Researcher: The target is a putative metal-binding protein from Bradyrhizobium, with this sequence: MHPEASKLIFEEEVGRWPPDLASTRGWIMHEVAYPVIDCEFTRPGRTPLRLKMSFDDWDDQPPSIALLSSAGALLSSLPPNLSNIYNPSAHPITGRPFVCVAGSREFHTHSSHLNEPWSQFRGKPGFGIGDIMTKLWHGWLKGAG

The starting design is an antibody Fv: VH: EVQLVESGGGLIQPGGSLRLSCAASGFTFSNDDMSWVRQAPGKGLEWVSVIGENGNTYYADSVKGRFTISRDNSKNTLYLQMSSLRAEDTAVYYCARDFLSAFDYWGQGTMVTVSS VL: DIQMTQSPFTLSASVGDRVTITCRASQSIVGYRNWYQQKPGKAPKLLIYAAFLLYSGVPSRFSGSESGTDFTLTISSLQPEDFATYYCQQGDDDSYTFGQGTKVEIK

The predicted pose of the binder on its target:
């Protein structure tokens, strides 16, 4: 996909979000500018989780999702009590904990999920940027914390 | 085209048993969580039970211990075994596909009437 | 146990009106917040999921929002085909709760 077409799709999807979405959900938006969403999930009494997402070539490719500390350092271990969509094991390519759900590049490039290519999900209901962000947030919220 | 077709409804006396079936087509049934949702005549919607793609089952309190949800992925079929039926179980029973803890595909329903 | 209370229970409106239906949870919920339309003798249809996401094929005059324990469905300009009963719902992996319903009638 041409980078300008990818940018337009990204901006149209994010532009539909309610203006108070982040404050309503307790998200700190460190950056929202194509191709990056850098978002930190927060709630009083719960360990924050920061995710830096790269939407290069969206939506021909799903986002690549890096798990960060609040200070922006790549995590080598997960906070406790996350949903199992957050895999604490080392990803074969990155060597770090990763997001293991359809809609992340780390899921679709993992050897156990090569039979589930992004092309089977792309453009279907539940696989837009807002859907992916909501799945990640619910997975963090539902963790016993 | 996705289709969910319920069957097995009918008239039954209190204390009786009945098995509902839901035939699914047009999607990969084995990958999805499936639910039963009921609606008493003139009343609102009430969730009954869910079975996950992994086989885990959960029930509403009103049916726990009396109803059993199951699935046969080789036949693309969802089941609800109902026992110890009561008058308050009278409803249209819908089969529904779970979509992010919502229900995006619904059958047309099968009527269960529990009366003496 | 989470209870979902819709308001109003019945709403009279004219074509072209802006319609708002509110659903209130009895306590904080972490589950998804969803809206359905149902016409007599038909199965429900999903309109809005995850509070604000529009399901495929649903007209853009439908929108959703959330605030605290409340979430709303809005129809910006009511059409003749929108006279129906609307249900809110919250859902988690193992628990699902519907509101009582709101009937939208011709004024």
């Amino acid at each position: 996909m041409h980078p300008e077409a990818s940018k337009l799709i990204f901006e149209e999807e994010v532009g539909r979000w309610p203006p108070d979405l982040a404050s309503t959900r307790g998200w700190i938006m460190h950056e929202v500018a194509y191709p990056v969403i850098d978002c930190e999930f927060t709630r009083p009494g719960r360990t924050p989780l920061r995710l830096k997402m790269s939407f290069d070539d969206w939506d021909d490719q799903p986002p690549s999702i890096a798990l960060l500390s609040s200070a922006g350092a790549l995590l080598s271990s997960l906070p406790p009590n996350l949903s199992n969509i957050y895999n604490p094991s080392a990803h074969p390519i990155t060597g770090r904990p990763f997001v293991c759900v359809a809609g992340s590049r780390e899921f679709h490039t993992h050897s156990s999920h090569l039979n589930e290519p992004w092309s089977q999900f792309r453009g279907k209901p539940g696989f837009g940027i807002g859907d992916i962000m909501t799945k990640l947030w619910h997975g963090w919220l539902k963790g016993a914390g | 085209e996705v289709q969910l077709v319920e069957s097995g409804g009918g008239l039954i006396q209190p204390g009786g048993s009945l098995r509902l079936s839901c035939a699914a087509s047009g999607f990969t049934f084995s990958n999805d969580d499936m639910s039963w949702v009921r609606q008493a005549p003139g009343k609102g919607l009430e969730w009954v039970s869910v079975i996950g793609e992994n086989g885990n089952t959960y029930y509403a309190d009103s049916v726990k211990g009396r109803f059993t949800i199951s699935r046969d992925n080789s036949k693309n079929t969802l089941y609800l075994q109902m026992s110890s039926l009561r008058a308050e179980d009278t409803a249209v029973y819908y089969c529904a596909r779970d979509f992010l803890s919502a229900f995006d595909y619904w059958g047309q329903g099968t009527m269960v009437t529990v009366s003496s | 146990d989470i209870q979902m209370t819709q308001s109003p229970f019945t709403l009279s409106a004219s074509v072209g009106d802006r319609v708002t239906i509110t659903c209130r949870a009895s306590q904080s919920i972490v589950g998804y917040r969803n809206w359905y339309q149902q016409k007599p003798g038909k199965a429900p249809k999903l309109l809005i999921y995850a509070a604000f996401l529009l399901y495929s094929g649903v007209p853009s005059r439908f929108s959703g929002s959330e605030s605290g324990t409340d979430f709303t469905l809005t129809i910006s300009s009511l059409q003749p085909e929108d006279f129906a009963t609307y249900y809110c719902q919250q859902g988690d992996d193992d628990s699902y709760t519907f509101g009582q319903g709101t009937k939208v009638e011709i004024k």

How does it sit?

Modeller: All structures here are computed, and each mutation's effect is inferred from the predicted interface, not measured. H: and L: mark the antibody's heavy and light chains, each numbered sequentially; target residues have no prefix.

The light chain makes most of the contact. In CDR-L2, L:Phe52 lies against Trp17, Pro18, Leu21 and Arg25, L:Leu53 against Gly130 and Asp131, and L:Tyr55 against Pro125. Framework residues L:Tyr49 and L:Glu66 reach Asp131 and Arg25 respectively. CDR-L1 meets His138, CDR-L3 pairs with Lys142, and CDR-H3 touches Pro125, Gly126 and Lys135.

Researcher: The first trial changes L:aspartate 92 to threonine in CDR-L3, where the aspartate forms a salt bridge with Lys142. Is the variant predicted to bind more strongly?

Modeller: No, about equally, so the baseline stays. The threonine has no steady contact and the pose shifts. H:Asp33 takes up Lys142 and contacts form with Trp137 and His138, while H:Phe99 leaves Pro125 and Gly126 and L:Tyr49 loses packing against Asp131. These gains and losses may cancel.

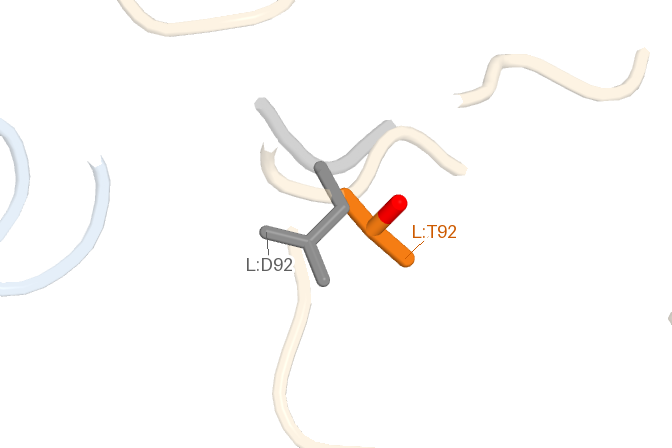
L:aspartate 92 to threonine, with the old binder laid onto the new pose, the old side chain gray and the new orange; target residues, blue in close-ups, are too distant to appear. Each close-up shows one of several predicted models, with close polar atoms joined by dashes; the text counts only contacts that most of the models share.

Researcher: L:Tyr49 rests against Asp131 and hydrogen-bonds to it. Does L:tyrosine 49 to lysine raise, lower or preserve predicted binding?

Modeller: It lowers it sharply, and no reliable pose emerges. Lysine might seem a natural partner for aspartate, but its charge apparently cannot replace the ring and hydroxyl.

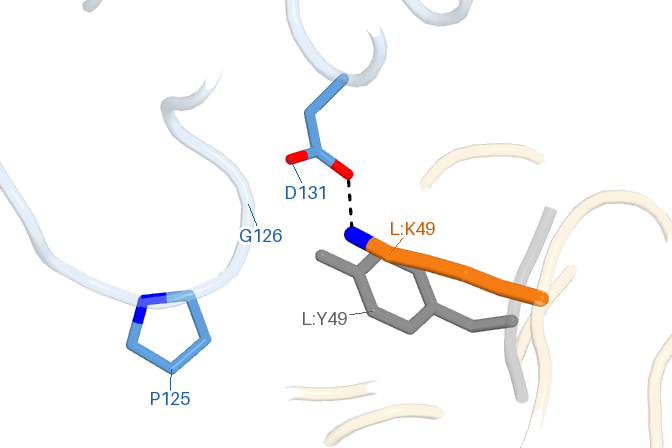
L:tyrosine 49 to lysine, with target Pro125, Gly126 and Asp131.

Researcher: At that same Asp131 contact, does L:tyrosine 49 to asparagine compromise modelled recognition?

Modeller: Yes, severely, and the binder's placement is again uncertain. Asparagine can hydrogen-bond, but is probably too short to reach as tyrosine does.

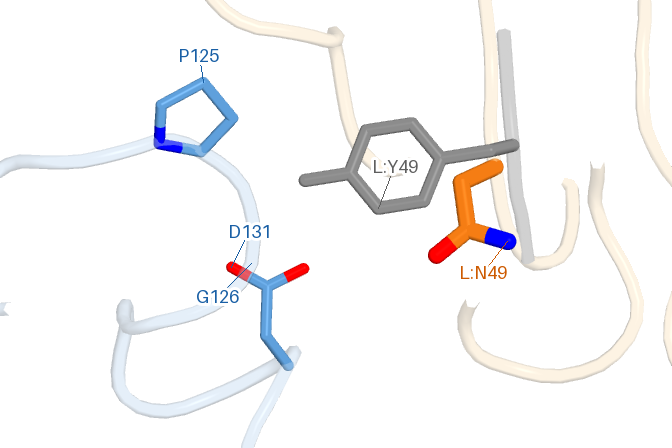
L:tyrosine 49 to asparagine, with target Pro125, Gly126 and Asp131.

Researcher: In CDR-H2, H:Asn54 has no steady target contact. Is H:asparagine 54 to aspartate expected to give a stronger binder?

Modeller: Yes, stronger, and it becomes the baseline. The aspartate makes no lasting contact either, so the contacts don't explain the predicted gain.

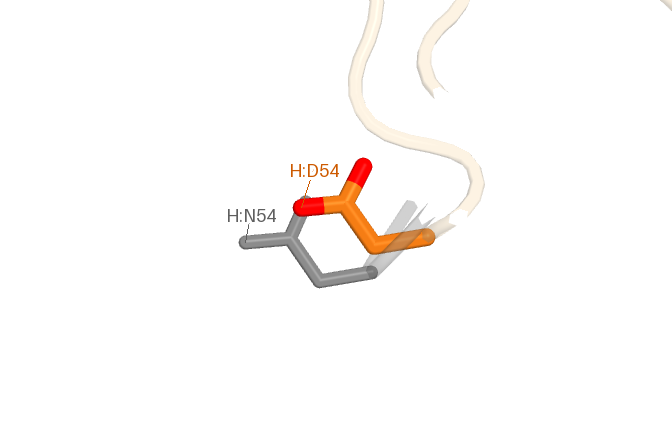
H:asparagine 54 to aspartate, with no target residue close enough to draw.

Researcher: In this baseline, L:Val30 of CDR-L1 touches Leu141 and has a backbone hydrogen bond to His138. What does L:valine 30 to glutamate do to predicted binding?

Modeller: It preserves it, and valine stays. Glutamate keeps those contacts and adds a salt bridge to Arg43, whose benefit may be offset by the cost of stripping water from the charges.

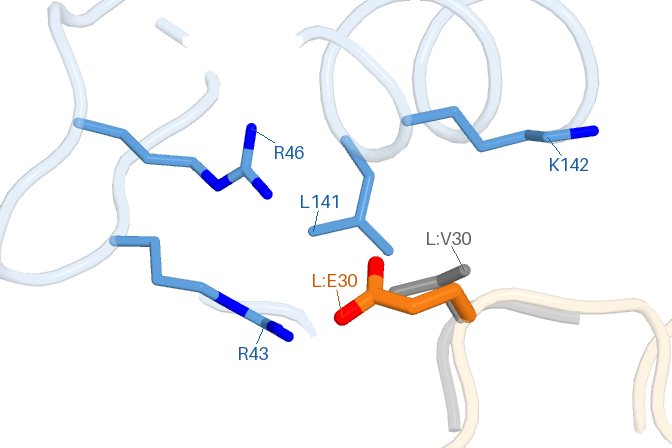
L:valine 30 to glutamate, with target Arg43, Arg46, Leu141 and Lys142.

Researcher: Does L:tyrosine 49 to leucine, replacing the ring and hydroxyl beside Asp131, compromise predicted recognition?

Modeller: Yes, badly, leaving no trustworthy pose. Since hydrophobic, polar and charged replacements all fall short, the position probably needs tyrosine's combination of flat packing and hydrogen bonding.

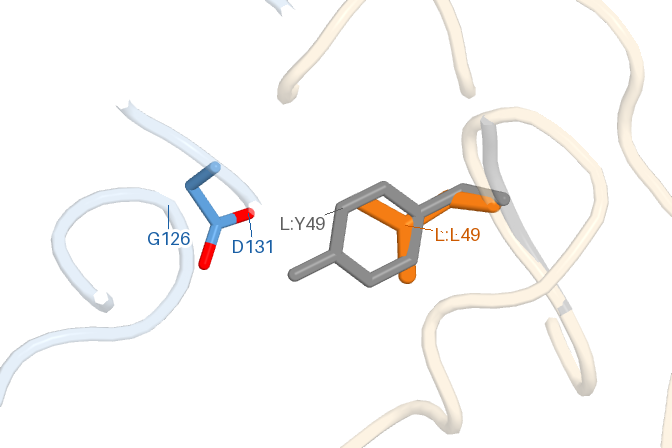
L:tyrosine 49 to leucine, laid onto the earlier design's pose, with target Gly126 and Asp131.

Researcher: H:Ala102 in CDR-H3 has no stable target contact. Does H:alanine 102 to glycine make a stronger binder in the model?

Modeller: No, an equivalent one, so the baseline is unchanged. Glycine doesn't engage the target either, and L:Leu53 loses its contact with Gly130 at no evident cost.

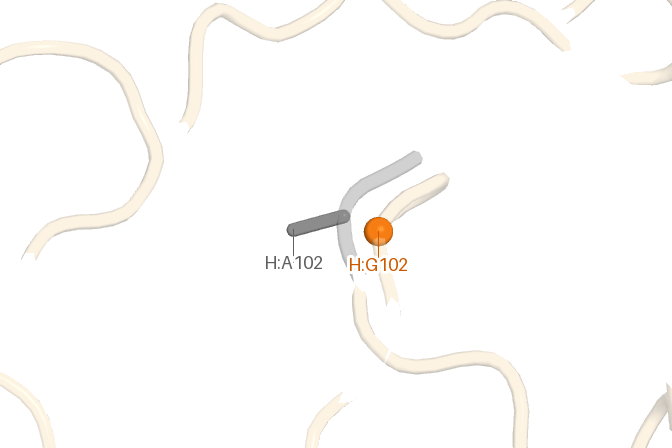
H:alanine 102 to glycine, with no target residue in drawing range.

Researcher: Nearby, H:Leu100 only grazes Gly126, Asp131 and Lys135. Does H:leucine 100 to phenylalanine raise, lower or preserve computed binding?

Modeller: It raises it greatly, and the mutation joins the baseline. Phenylalanine settles against those same residues, and L:Tyr32 gains a hydrogen bond to His138. The broad ring probably fills space that leucine leaves open, covering the glycine backbone and the lysine's hydrocarbon stem.

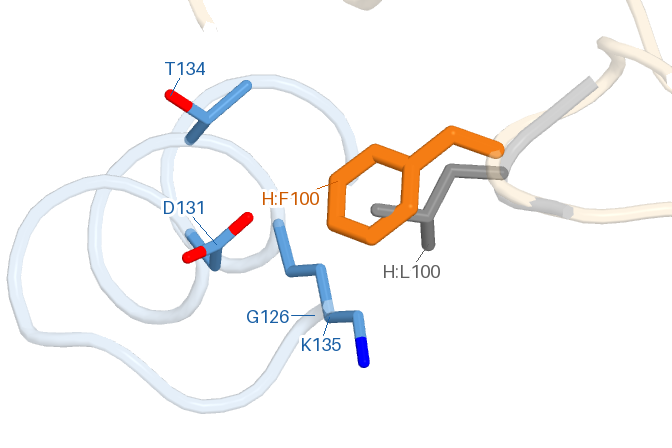
H:leucine 100 to phenylalanine, with target Gly126, Asp131, Thr134 and Lys135.

Researcher: H:Glu53 in CDR-H2 lacks a consistent target partner. Does H:glutamate 53 to aspartate compromise recognition?

Modeller: No, predicted recognition is essentially unaffected, and glutamate stays. Aspartate also lacks a partner and keeps the charge, so presumably little changes for the target.

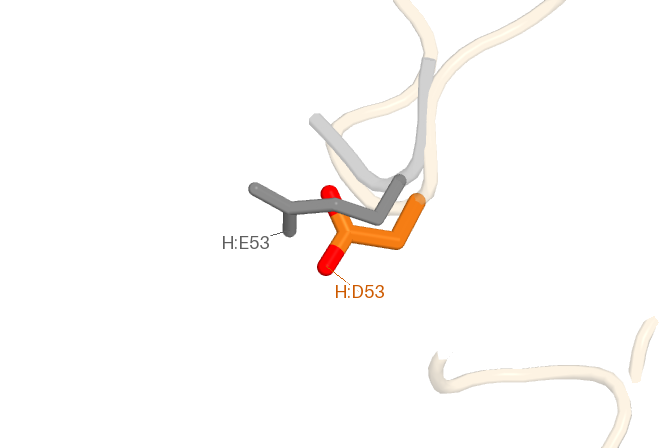
H:glutamate 53 to aspartate, with no target residue near enough to show.

Researcher: H:alanine 102 to glycine comes up again, now alongside H:Phe100, with the alanine still making no steady contact. Is this variant predicted to bind more strongly?

Modeller: Yes, and it is carried forward. Glycine adds no contact to explain that. Its flexibility might help the loop seat the new phenylalanine, which would fit the lack of benefit alongside leucine.

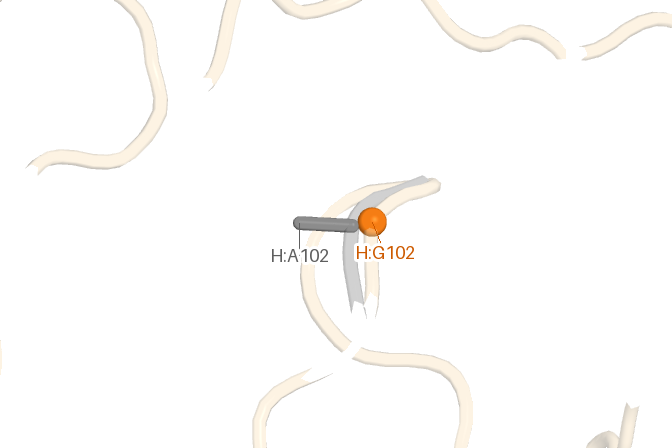
H:alanine 102 to glycine, again with no target residue close enough to draw.

Researcher: H:Gly52 in CDR-H2 has no regular contact with the target. How does H:glycine 52 to lysine affect predicted binding?

Modeller: It preserves it, so glycine remains. L:Asp92 gains packing against Lys142, but the new lysine finds no steady partner and is probably tolerated because it lies outside the interface.

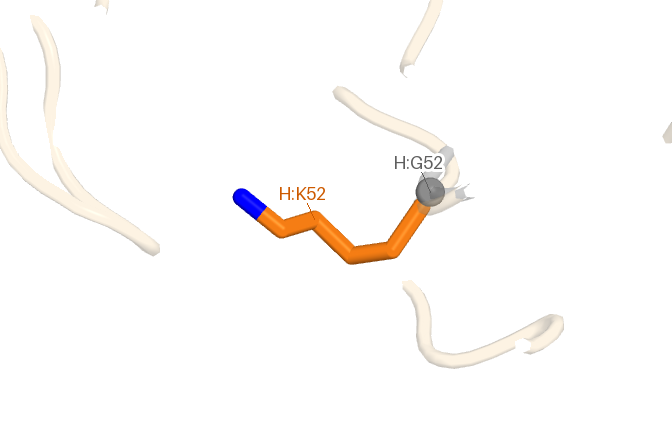
H:glycine 52 to lysine, with no target residue in drawing range.

Researcher: In CDR-L1, L:Tyr32 lies against Thr134 and His138 and hydrogen-bonds to the histidine. Does L:tyrosine 32 to threonine compromise modelled recognition?

Modeller: Yes, and it isn't kept. Threonine still touches His138, but loses Thr134 and the hydrogen bond. Although H:Phe100 picks up Thr134, L:Val30 loses its backbone bond to His138. Threonine seems too short to hold the loop against this helix.

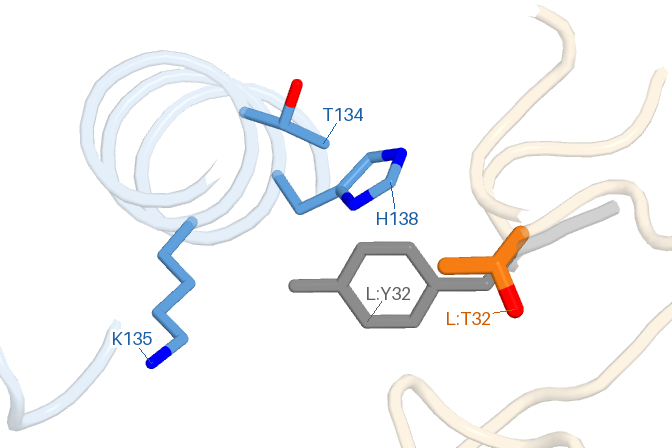
L:tyrosine 32 to threonine, with target Thr134, Lys135 and His138.

Researcher: L:tyrosine 32 to arginine puts a long side chain at that Thr134 and His138 contact. Is it expected to bind more strongly than the baseline?

Modeller: No, more weakly, so tyrosine stays. Arginine retains only the packing against His138. H:Phe100 gains Thr134, L:Val30 trades Leu141 and its His138 bond for Thr24 and Trp137, and L:Glu66 loses its salt bridge to Arg25. Length alone apparently cannot substitute for tyrosine's shape and hydroxyl.

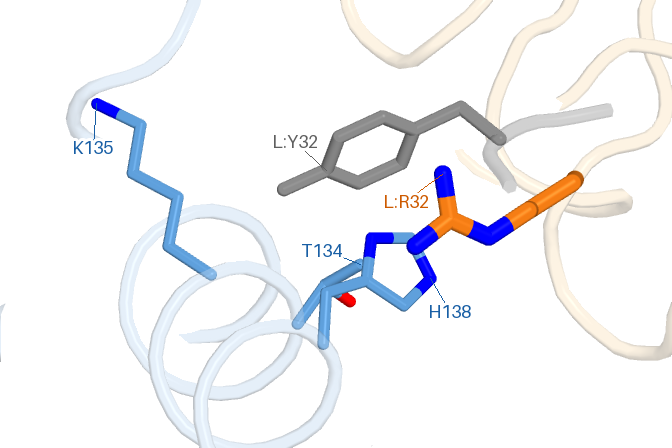
L:tyrosine 32 to arginine, with target Thr134, Lys135 and His138.

Researcher: H:Phe100 covers Gly126, Asp131 and Lys135. Does H:phenylalanine 100 to aspartate raise, lower or preserve predicted binding?

Modeller: It lowers it steeply and is dropped. The ring's packing is gone, and a negative charge now sits close to Asp131. Repulsion probably compounds the lost surface, despite the nearby Lys135.

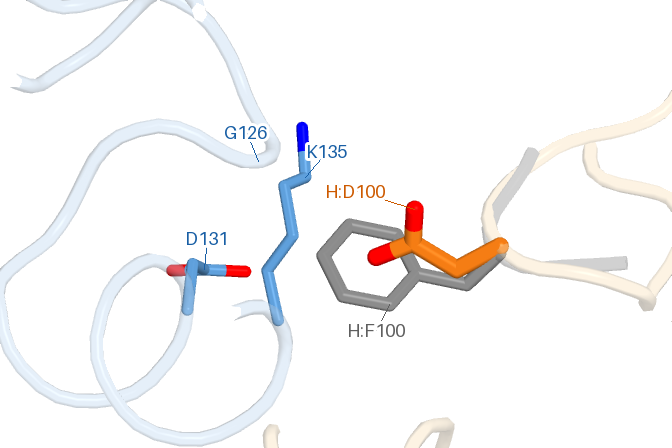
H:phenylalanine 100 to aspartate, with target Gly126, Asp131 and Lys135.

Researcher: Its neighbour H:Phe99 rests on Pro125 and Gly126. Does H:phenylalanine 99 to threonine compromise predicted recognition?

Modeller: Yes, severely, so phenylalanine stays. The variant has no dependable pose. Aromatic rings stack well on proline and exposed backbone, which a small polar side chain probably cannot cover.

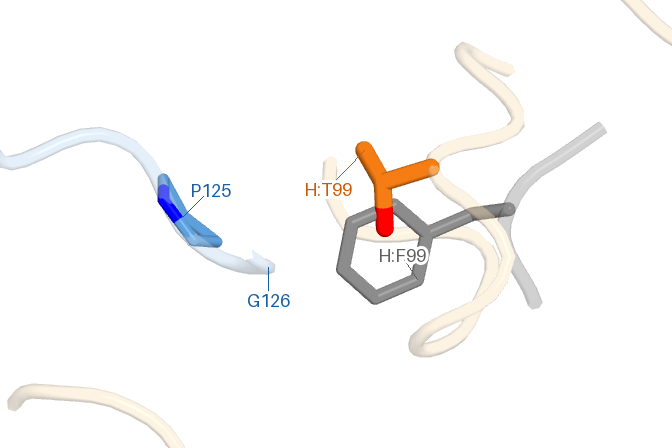
H:phenylalanine 99 to threonine, with target Pro125 and Gly126.

Researcher: Which design comes out best overall?

Modeller: The one combining H:asparagine 54 to aspartate, H:leucine 100 to phenylalanine and H:alanine 102 to glycine. It is predicted to bind far better than the start, with a confidently modelled interface: VH: EVQLVESGGGLIQPGGSLRLSCAASGFTFSNDDMSWVRQAPGKGLEWVSVIGEDGNTYYADSVKGRFTISRDNSKNTLYLQMSSLRAEDTAVYYCARDFFSGFDYWGQGTMVTVSS VL: DIQMTQSPFTLSASVGDRVTITCRASQSIVGYRNWYQQKPGKAPKLLIYAAFLLYSGVPSRFSGSESGTDFTLTISSLQPEDFATYYCQQGDDDSYTFGQGTKVEIK

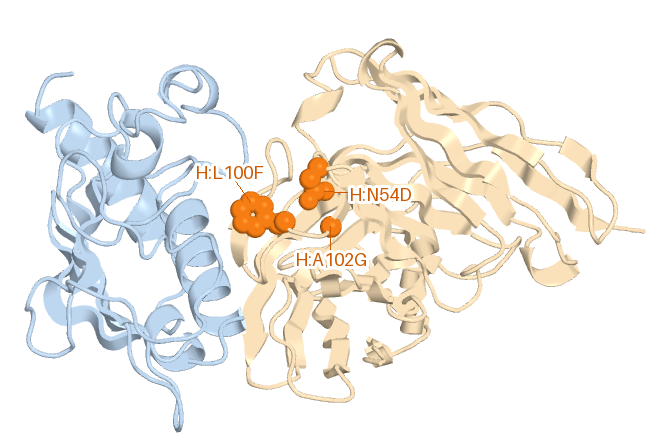
The final complex, with the target pale blue, the binder pale orange and side chains that differ from the start as orange spheres.

Researcher: What does this target want from a binder?

Modeller: The predictions favor aromatic side chains along the target's Pro125 and Gly126 loop and the following helix. That means phenylalanine at H:99 and H:100 for broad packing, and tyrosine at L:49 and L:32 to both pack and hydrogen-bond with Asp131 and His138 respectively. They also favor H:Asp54 and, once H:Phe100 is present, H:Gly102, though neither has a steady target contact.

L:Phe52, L:Leu53, L:Tyr55 and L:Glu66 contribute further contacts, but no trial tests them. The salt bridges that are tested seem less decisive, since adding one at L:30 or removing one at L:92 changes little. The predictions argue against non-aromatic replacements at H:99, H:100, L:32 and L:49, and especially against an acid at H:100 beside Asp131.